# A nanobody against a GntR family regulator

The target was a GntR family transcriptional regulator from Micrococcales, possibly a single domain of the full protein.

Target sequence: MSTQISVDLEAATAPYEQIRSQIAALINLGELAPGNRLPTVRALATDLGVAAGTVARAYKELEAEGLISSRRRAGTVVSERPGSADT

Starting nanobody: QVQLQESGGGLEQAGDSLRLSCAASGLTLILYGMGWFRQAPGKEREFVAYIDNVDGSTYYTNSVKGRFTISRDNAKNTVYLQMNSLKPEDTAVYYCARHKGRYDPTYPSGYDYWGQGTQVTVSS

Co-folded model of the target and the binder:
């Protein structure tokens, strides 16, 4: 089941962790496939109503987990699965 | 319940304008590109317009360039198609769809969720 991504500023969970966990869940469920491009940090921050640094931290943590990566000219993309080969 | 729902279709005269809306419920749009397709009776579904999720870049089929504008309002979880200078050839059921990513956005197979469609009819 697909879920909507959102940030609840009144929740106990920090906004960056809310963003990180929701994107991670979409990746793990296959809703965001390897090679999919994510919004720019600025674009997503504007869309969610949070500071750019909040999104940047979420992206940094997702990259540290190996779920996304920065690509030259392609921006931020969902990573290929560990050990997988293209078709 | 997860769905895309189009609205705003109707009967118009040639030269008129019409704005279609595509609202999502239970479905994330802001991380995905979105497209509009249309299907006239007896024809295959054809690409109309696309807006990406990265920076909002847009792409249109040639027959609608300069007349149609795709846009999105993420606060309302909604995508729009502004249709100006309507022609009888624009008569079709219009569908919005969520792009899977990586795939050519002009092909229907690149999309994972589809709306039910809204009828647009343009008379001479």
């Amino acid at each position: 089941m697909s879920t909507q991504i959102s940030v609840d500023l009144e929740a106990a969970t920090a906004p960056y962790e809310q963003i990180r966990s929701q994107i991670a869940a979409l990746i793990n469920l296959g809703e965001l496939a390897p090679g999919n491009r994510l919004p720019t940090v600025r674009a997503l921050a504007t869309d969610l109503g949070v500071a750019a640094g909040t999104v940047a931290r979420a992206y940094k943590e997702l990259e540290a987990e190996g779920l996304i990566s920065s690509r030259r000219r392609a921006g931020t993309v969902v990573s290929e699965r560990p050990g997988s080969a293209d078709t | 319940q997860v769905q895309l729902q189009e609205s705003g279709g109707g009967l118009e005269q040639a030269g008129d304008s019409l704005r279609l809306s595509c609202a999502a419920s239970g479905l994330t749009l802001i991380l995905y590109g979105m497209g509009w397709f249309r299907q006239a009776p007896g024809k295959e579904r054809e690409f109309v317009a696309y807006i990406d999720n990265v920076d909002g870049s847009t792409y249109y089929t040639n027959s609608v360039k300069g007349r149609f504008t795709i846009s999105r309002d993420n606060a309302k979880n909604t995508v729009y198609l502004q249709m100006n200078s309507l022609k009888p050839e624009d008569t079709a059921v219009y569908y919005c769809a969520r792009h899977k990513g990586r795939y050519d956005p002009t092909y229907p197979s690149g999309y994972d969720y589809w709306g039910q469609g809204t009828q647009v009819t343009v008379s001479s």

The site comprised the target's T3–I5 segment, a loop running from E31 to P39, and nearby helical residues including L44 and D47. Numbering is sequential along each chain, with no antibody scheme applied. All structures and changes in binding were computed, and none was measured. Each trial mutated the best design so far, called the parent sequence, and mutation names always refer to the binder.

## CDR1, CDR2 and the target's central loop

Trial 1 combined L31V and G101S, and the predicted effect on binding was strongly negative. Binder L31 in CDR1 had rested against target I5, L32 and P39, while G101 in CDR3 only grazed target N36. The variant could not be placed reliably. Valine may have been too short for that hydrophobic patch, but the serine could also have been responsible.

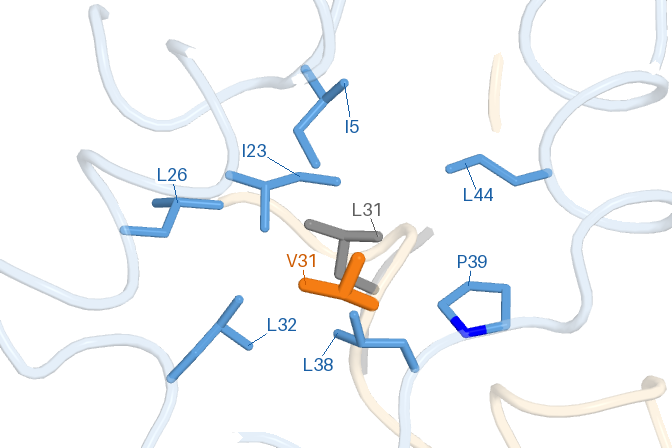
L31V near target I5, L32 and P39, with the old side chain gray, the new one orange and target residues blue. Dashes in these pictures mark polar contacts in a single prediction; some don't hold up in repeat predictions, and the text doesn't count them.

In trial 2, modeling suggested that I30L, L31Y and R102Y loosened binding greatly relative to the parent sequence. Binder I30 had lain against target I5, L44 and L48, next to L31, and R102 had hydrogen-bonded to the backbone of target P34. Tyrosine might have crowded the patch beneath L31, although no dependable pose emerged to show this.

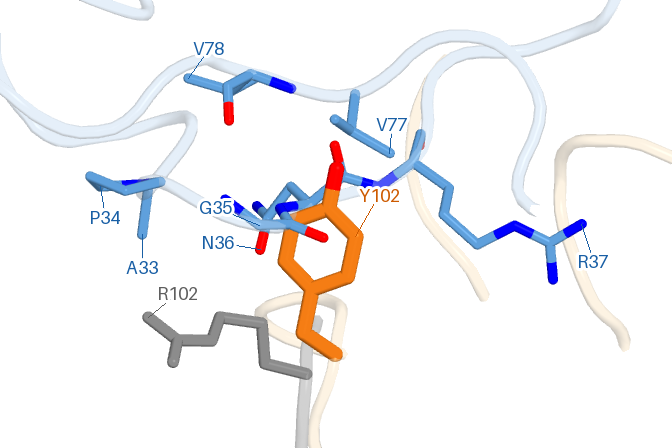
R102Y laid onto the earlier design's pose, near target P34, G35 and N36.

The likely effect of N53S in trial 3 was weaker predicted binding. Binder N53 in CDR2 had formed a hydrogen bond to the backbone of target R37, and the variant's placement was uncertain. Serine is also polar but shorter, so it may have made that bond less readily.

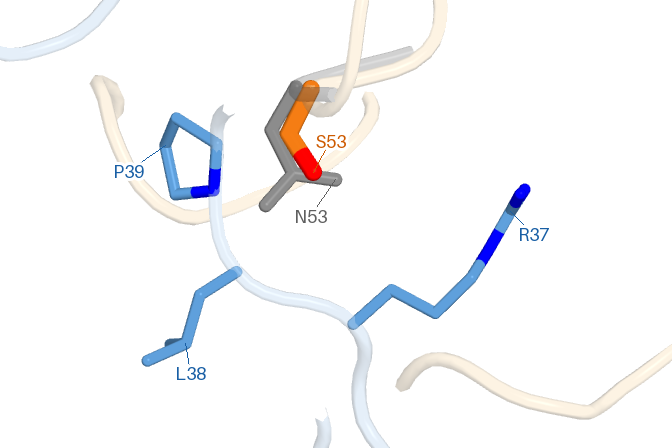
N53S beside target R37, L38 and P39.

Trial 4 introduced G26S, V54L and G101N, with a negative computed effect on binding. Binder V54 had leaned on target R37 and paired its backbone with target T40, while the glycines only brushed target T3 and N36. All the replacements added bulk, and losing glycine also restricts the backbone, but the unreliable model could not separate these causes.

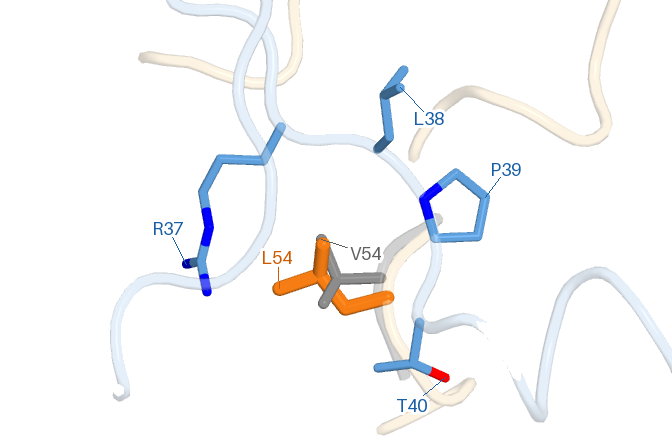
V54L near target R37, P39 and T40.

## CDR3 and the target's E31 and N-terminal segment

For R102N in trial 5, the modeled complex suggested essentially unchanged binding. The asparagine kept the hydrogen bond to the backbone of target P34 and lay against target G35 and N36, where arginine had covered P34 and G35. Binder I30 lost touch with target L48. A neutral polar side chain apparently sufficed in this pose, and the parent sequence was retained.

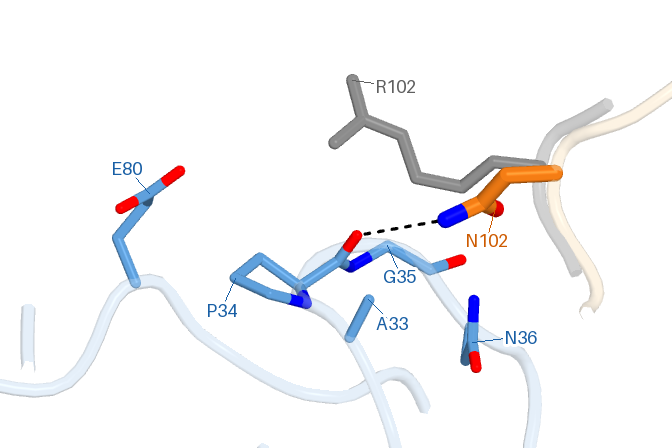
R102N beside target P34, G35 and N36.

Y113P, in trial 6, was predicted to strengthen binding. The tyrosine in CDR3 had only skimmed target E31, and proline made no lasting contact. Elsewhere, binder V2 settled against target T3 and binder G26 hydrogen-bonded to it, while I30 left target I5, L44 and L48. The benefit therefore seemed indirect, perhaps a small repositioning toward the target's N-terminus. This variant became the parent sequence.

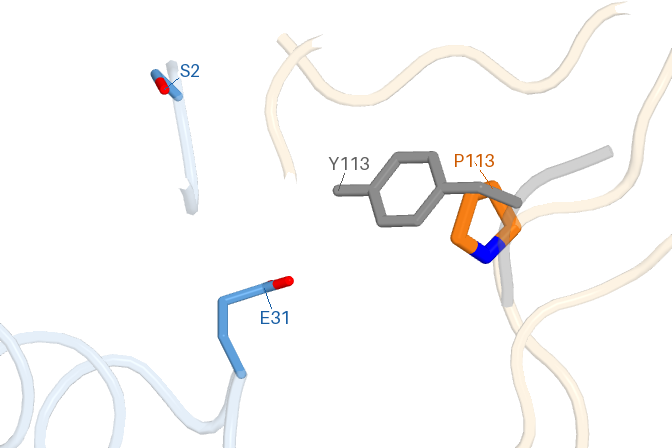
Y113P with target S2 and E31.

In trial 7, the predicted effect of K100R on binding was neutral. Binder K100 in this parent sequence hydrogen-bonded to the backbone of target G30, and arginine did the same. Either long, basic side chain could apparently serve as the donor, and the mutation was not kept.

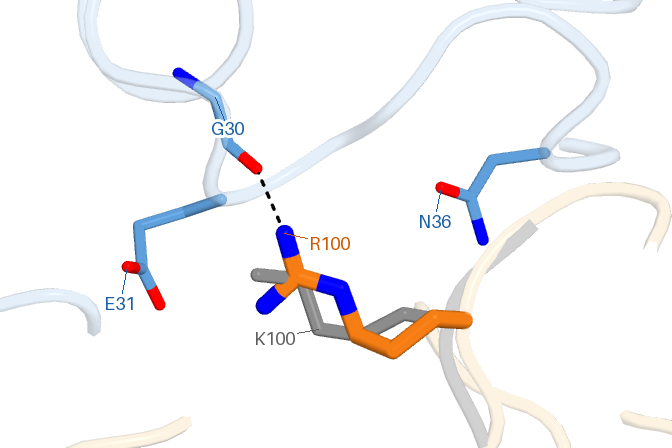
K100R near target G30, E31 and N36.

Trial 8 combined L27M, K100R and P108T, and the modeled complex suggested tighter binding. Binder L27 had lightly touched target T3 and Q4, whereas M27 hydrogen-bonded to Q4 through its backbone. Binder G26 lost a backbone bond with Q4, and V2 left target T3. R100 kept the bond to target G30, and position 108 stayed clear of the target. Since K100R alone had been neutral, the other mutations were the likelier contributors, but neither was isolated. All three were carried forward.

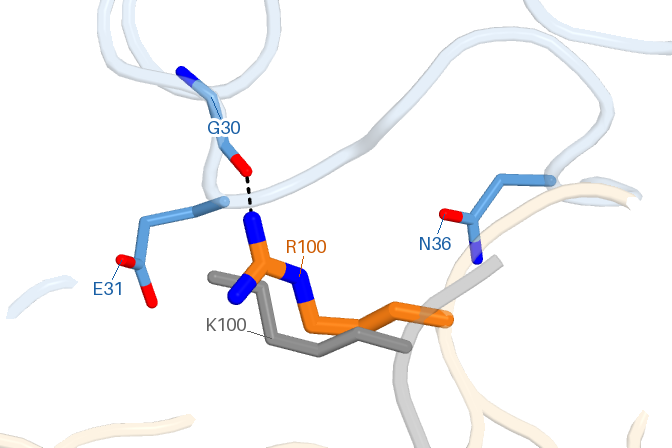
K100R with target G30, E31 and N36.

With D112A and P113Y in trial 9, binding was expected to become neither stronger nor weaker. Binder position 112 had no persistent contact before or after. Unlike proline, the restored tyrosine lay against target E31 and hydrogen-bonded to it. However, binder Y32 stopped resting on E31, and R100 and G101 lost their bonds to target G30 and N36. Gains and losses may have canceled, and the parent sequence stood.

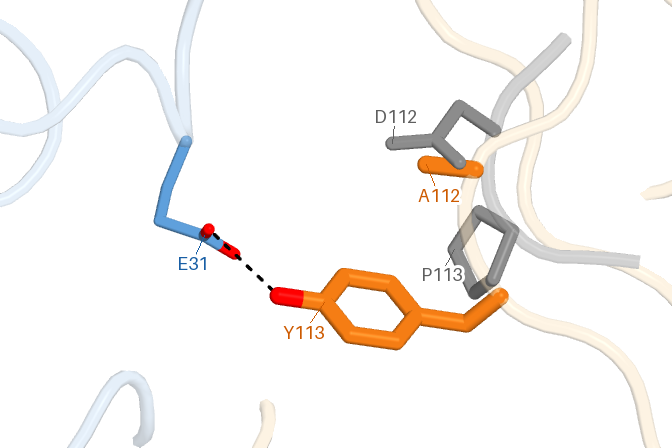
P113Y and D112A near target E31.

Trial 10 paired G33A with P113Y, and the computed effect on binding was positive. Y113 again lay against target E31 and hydrogen-bonded to it, and binder R98 gained a bond to that residue's backbone. Position 33 made no sustained contact as glycine or alanine, though alanine may have steadied CDR1. The contrast with trial 9 suggested that the value of Y113 depended on the accompanying mutation. Both mutations entered the parent sequence.

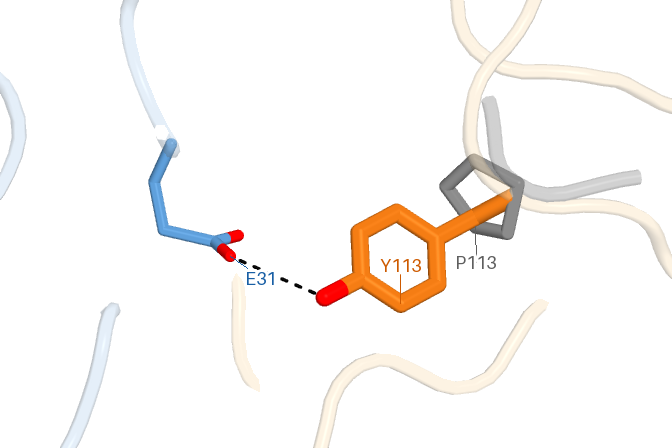
P113Y beside target E31.

## CDR2 and CDR3 around target N36, R37 and E80

In trial 11, modeling suggested that N53S with R102G loosened binding sharply. Binder R102 by now formed a salt bridge with target E80, whereas glycine merely grazed target G35. S53 kept the backbone bond to target R37. Binder Y113 no longer rested on target E31, although I30 and V54 gained contacts with target L44 and T40. Losing the salt bridge plausibly mattered, but N53S had already been unfavorable alone.

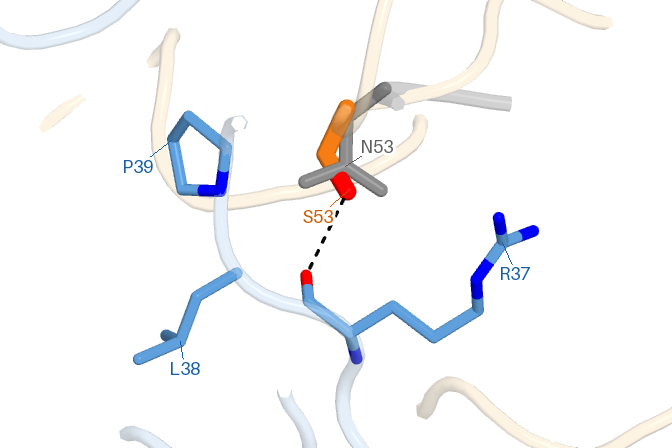
N53S next to target R37, L38 and P39.

The likely effect of Y32W, D52S and R102D in trial 12 was much weaker predicted binding. Binder Y32 had covered target E31 and L32 and bonded to the E31 backbone, while D52 and R102 had formed salt bridges with target R37 and E80. No trustworthy pose was found. Chemically, the mutations removed a hydroxyl, erased one charge pairing and made the other potentially repulsive, and any of these could have contributed.

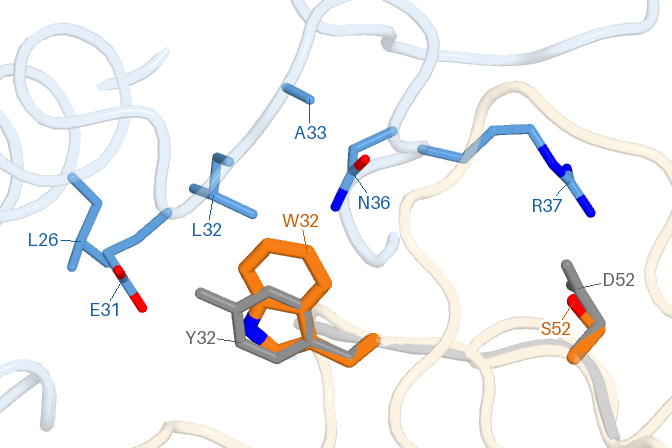
Y32W and D52S laid onto the earlier design's pose, near target E31, L32 and R37.

Trial 13 joined N53V and G101S, with a strongly negative predicted effect on binding. Valine lay against target R37, but its side chain could not make the asparagine's hydrogen bond. S101 touched and bonded to target N36, which glycine had engaged through its backbone. Binder T28 and V54 gained contacts with target Q4 and T40, but Y113 lost its hold on target E31 and R98 lost its bond to that backbone. The polar losses apparently outweighed the gains.

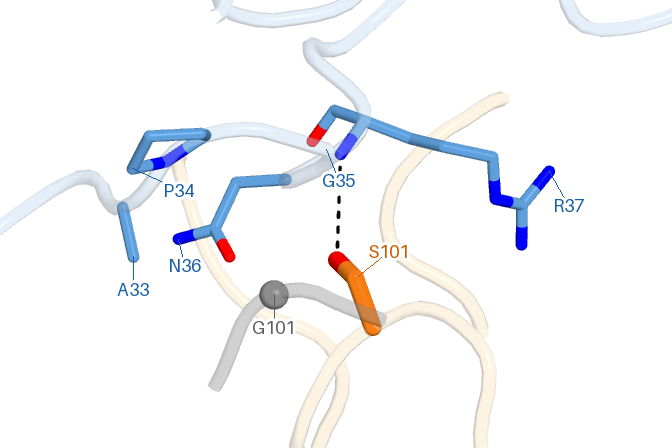
G101S near target G35, N36 and R37.

## CDR1 and the patch around target I5, L32 and P39

For L31N with N53M in trial 14, modeling suggested far looser binding. The pair put a polar amide where binder L31 had met hydrophobic target residues, and a nonpolar chain where N53 had bonded to the backbone of target R37. Both mismatches were plausible causes, but the complex was too uncertain to tell.

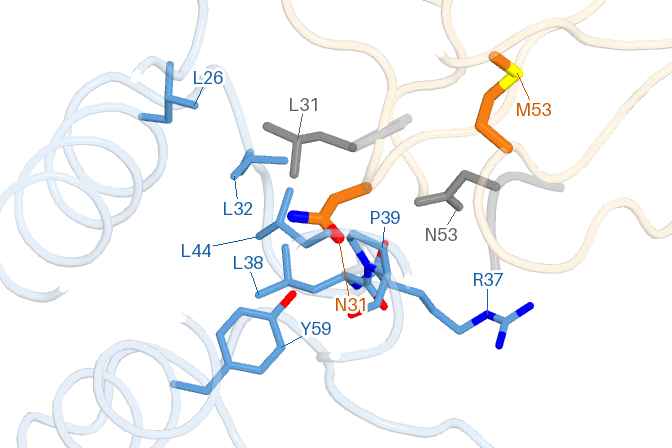
L31N and N53M laid onto the earlier design's pose, near target L32, R37 and P39.

G26T, L31I and R102L, in trial 15, were expected to weaken binding greatly. Binder G26 had bonded to target T3 through its backbone, L31 had occupied the patch, and R102 had paired with target E80. Leucine could not keep that salt bridge, and the branching of threonine and isoleucine may have fitted poorly. Without a credible pose, the cause remained open.

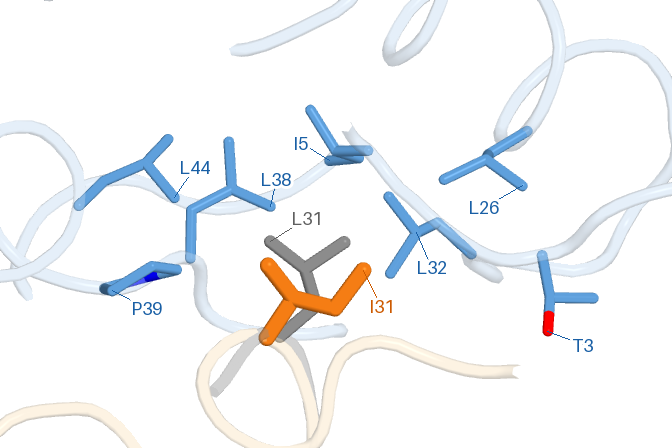
L31I near target I5, L32 and P39.

In trial 16, the computed effect of L31F alone was strongly negative. Phenylalanine kept the leucine's contacts with target I5, L32 and P39 and also reached target I23, L26 and L38, but the nanobody shifted. Binder G26 and T28 lost their hydrogen bonds to target T3 and I5. T28 instead rested on target T3 and Q4, and binder I30 moved from target A43 to L44. The larger ring apparently gained packing at the expense of the surrounding alignment.

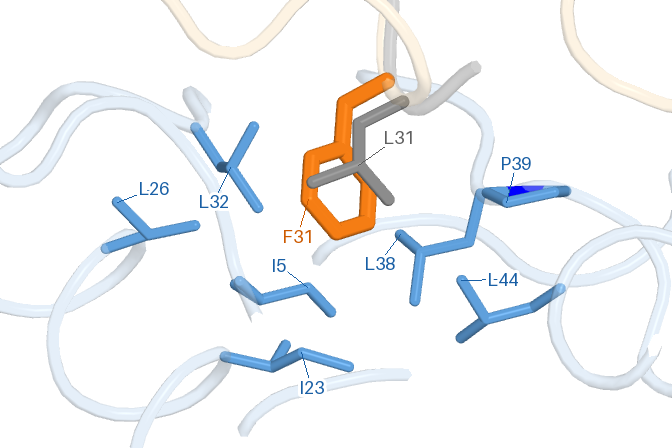
L31F among target I5, I23, L26, L32, L38 and P39.

## The whole interface

The best design came from trial 10 and differed from the start by L27M, G33A, K100R and P108T. It was predicted to bind far better than the starting nanobody, with a confidently modeled interface.

Final sequence: QVQLQESGGGLEQAGDSLRLSCAASGMTLILYAMGWFRQAPGKEREFVAYIDNVDGSTYYTNSVKGRFTISRDNAKNTVYLQMNSLKPEDTAVYYCARHRGRYDPTYTSGYDYWGQGTQVTVSS

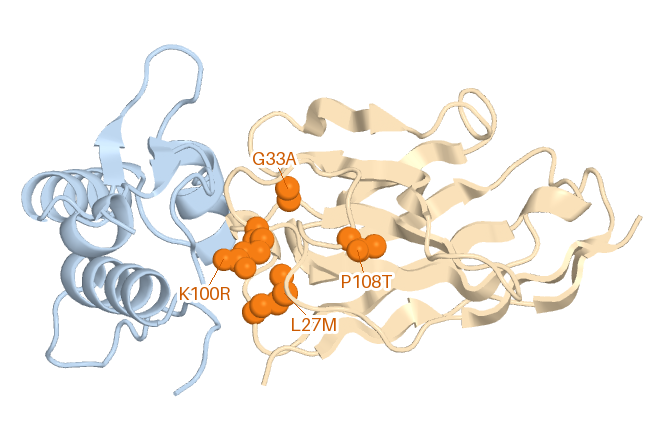
The final complex, with the target pale blue, the binder pale orange and side chains that differ from the start as orange spheres.

The predictions favored leucine at binder position 31, against target I5, L32 and P39, with hydrophobic I30 alongside on target P39, A43 and D47. They also favored binder G26, M27 and T28 lying close enough to hydrogen-bond along target T3–I5.

The rest of the modeled interface relied largely on polar groups. Binder Y32, R98 and Y113 surrounded target E31 with aromatic packing, hydrogen bonds and positive charge. Target R37 was met by acidic D52, the amide of N53 and compact V54. Binder G101 bonded to target N36, and basic R102 paired with target E80, although asparagine had been tolerated there in an earlier pose.

The predictions argued most directly against phenylalanine at binder position 31 and serine at 53. Every other variant that replaced L31, N53 or G101, or broke the salt bridges to target R37 or E80, also fared worse, though always with several mutations at once. Extra packing was best avoided when it displaced the hydrogen bonds holding the nanobody in register.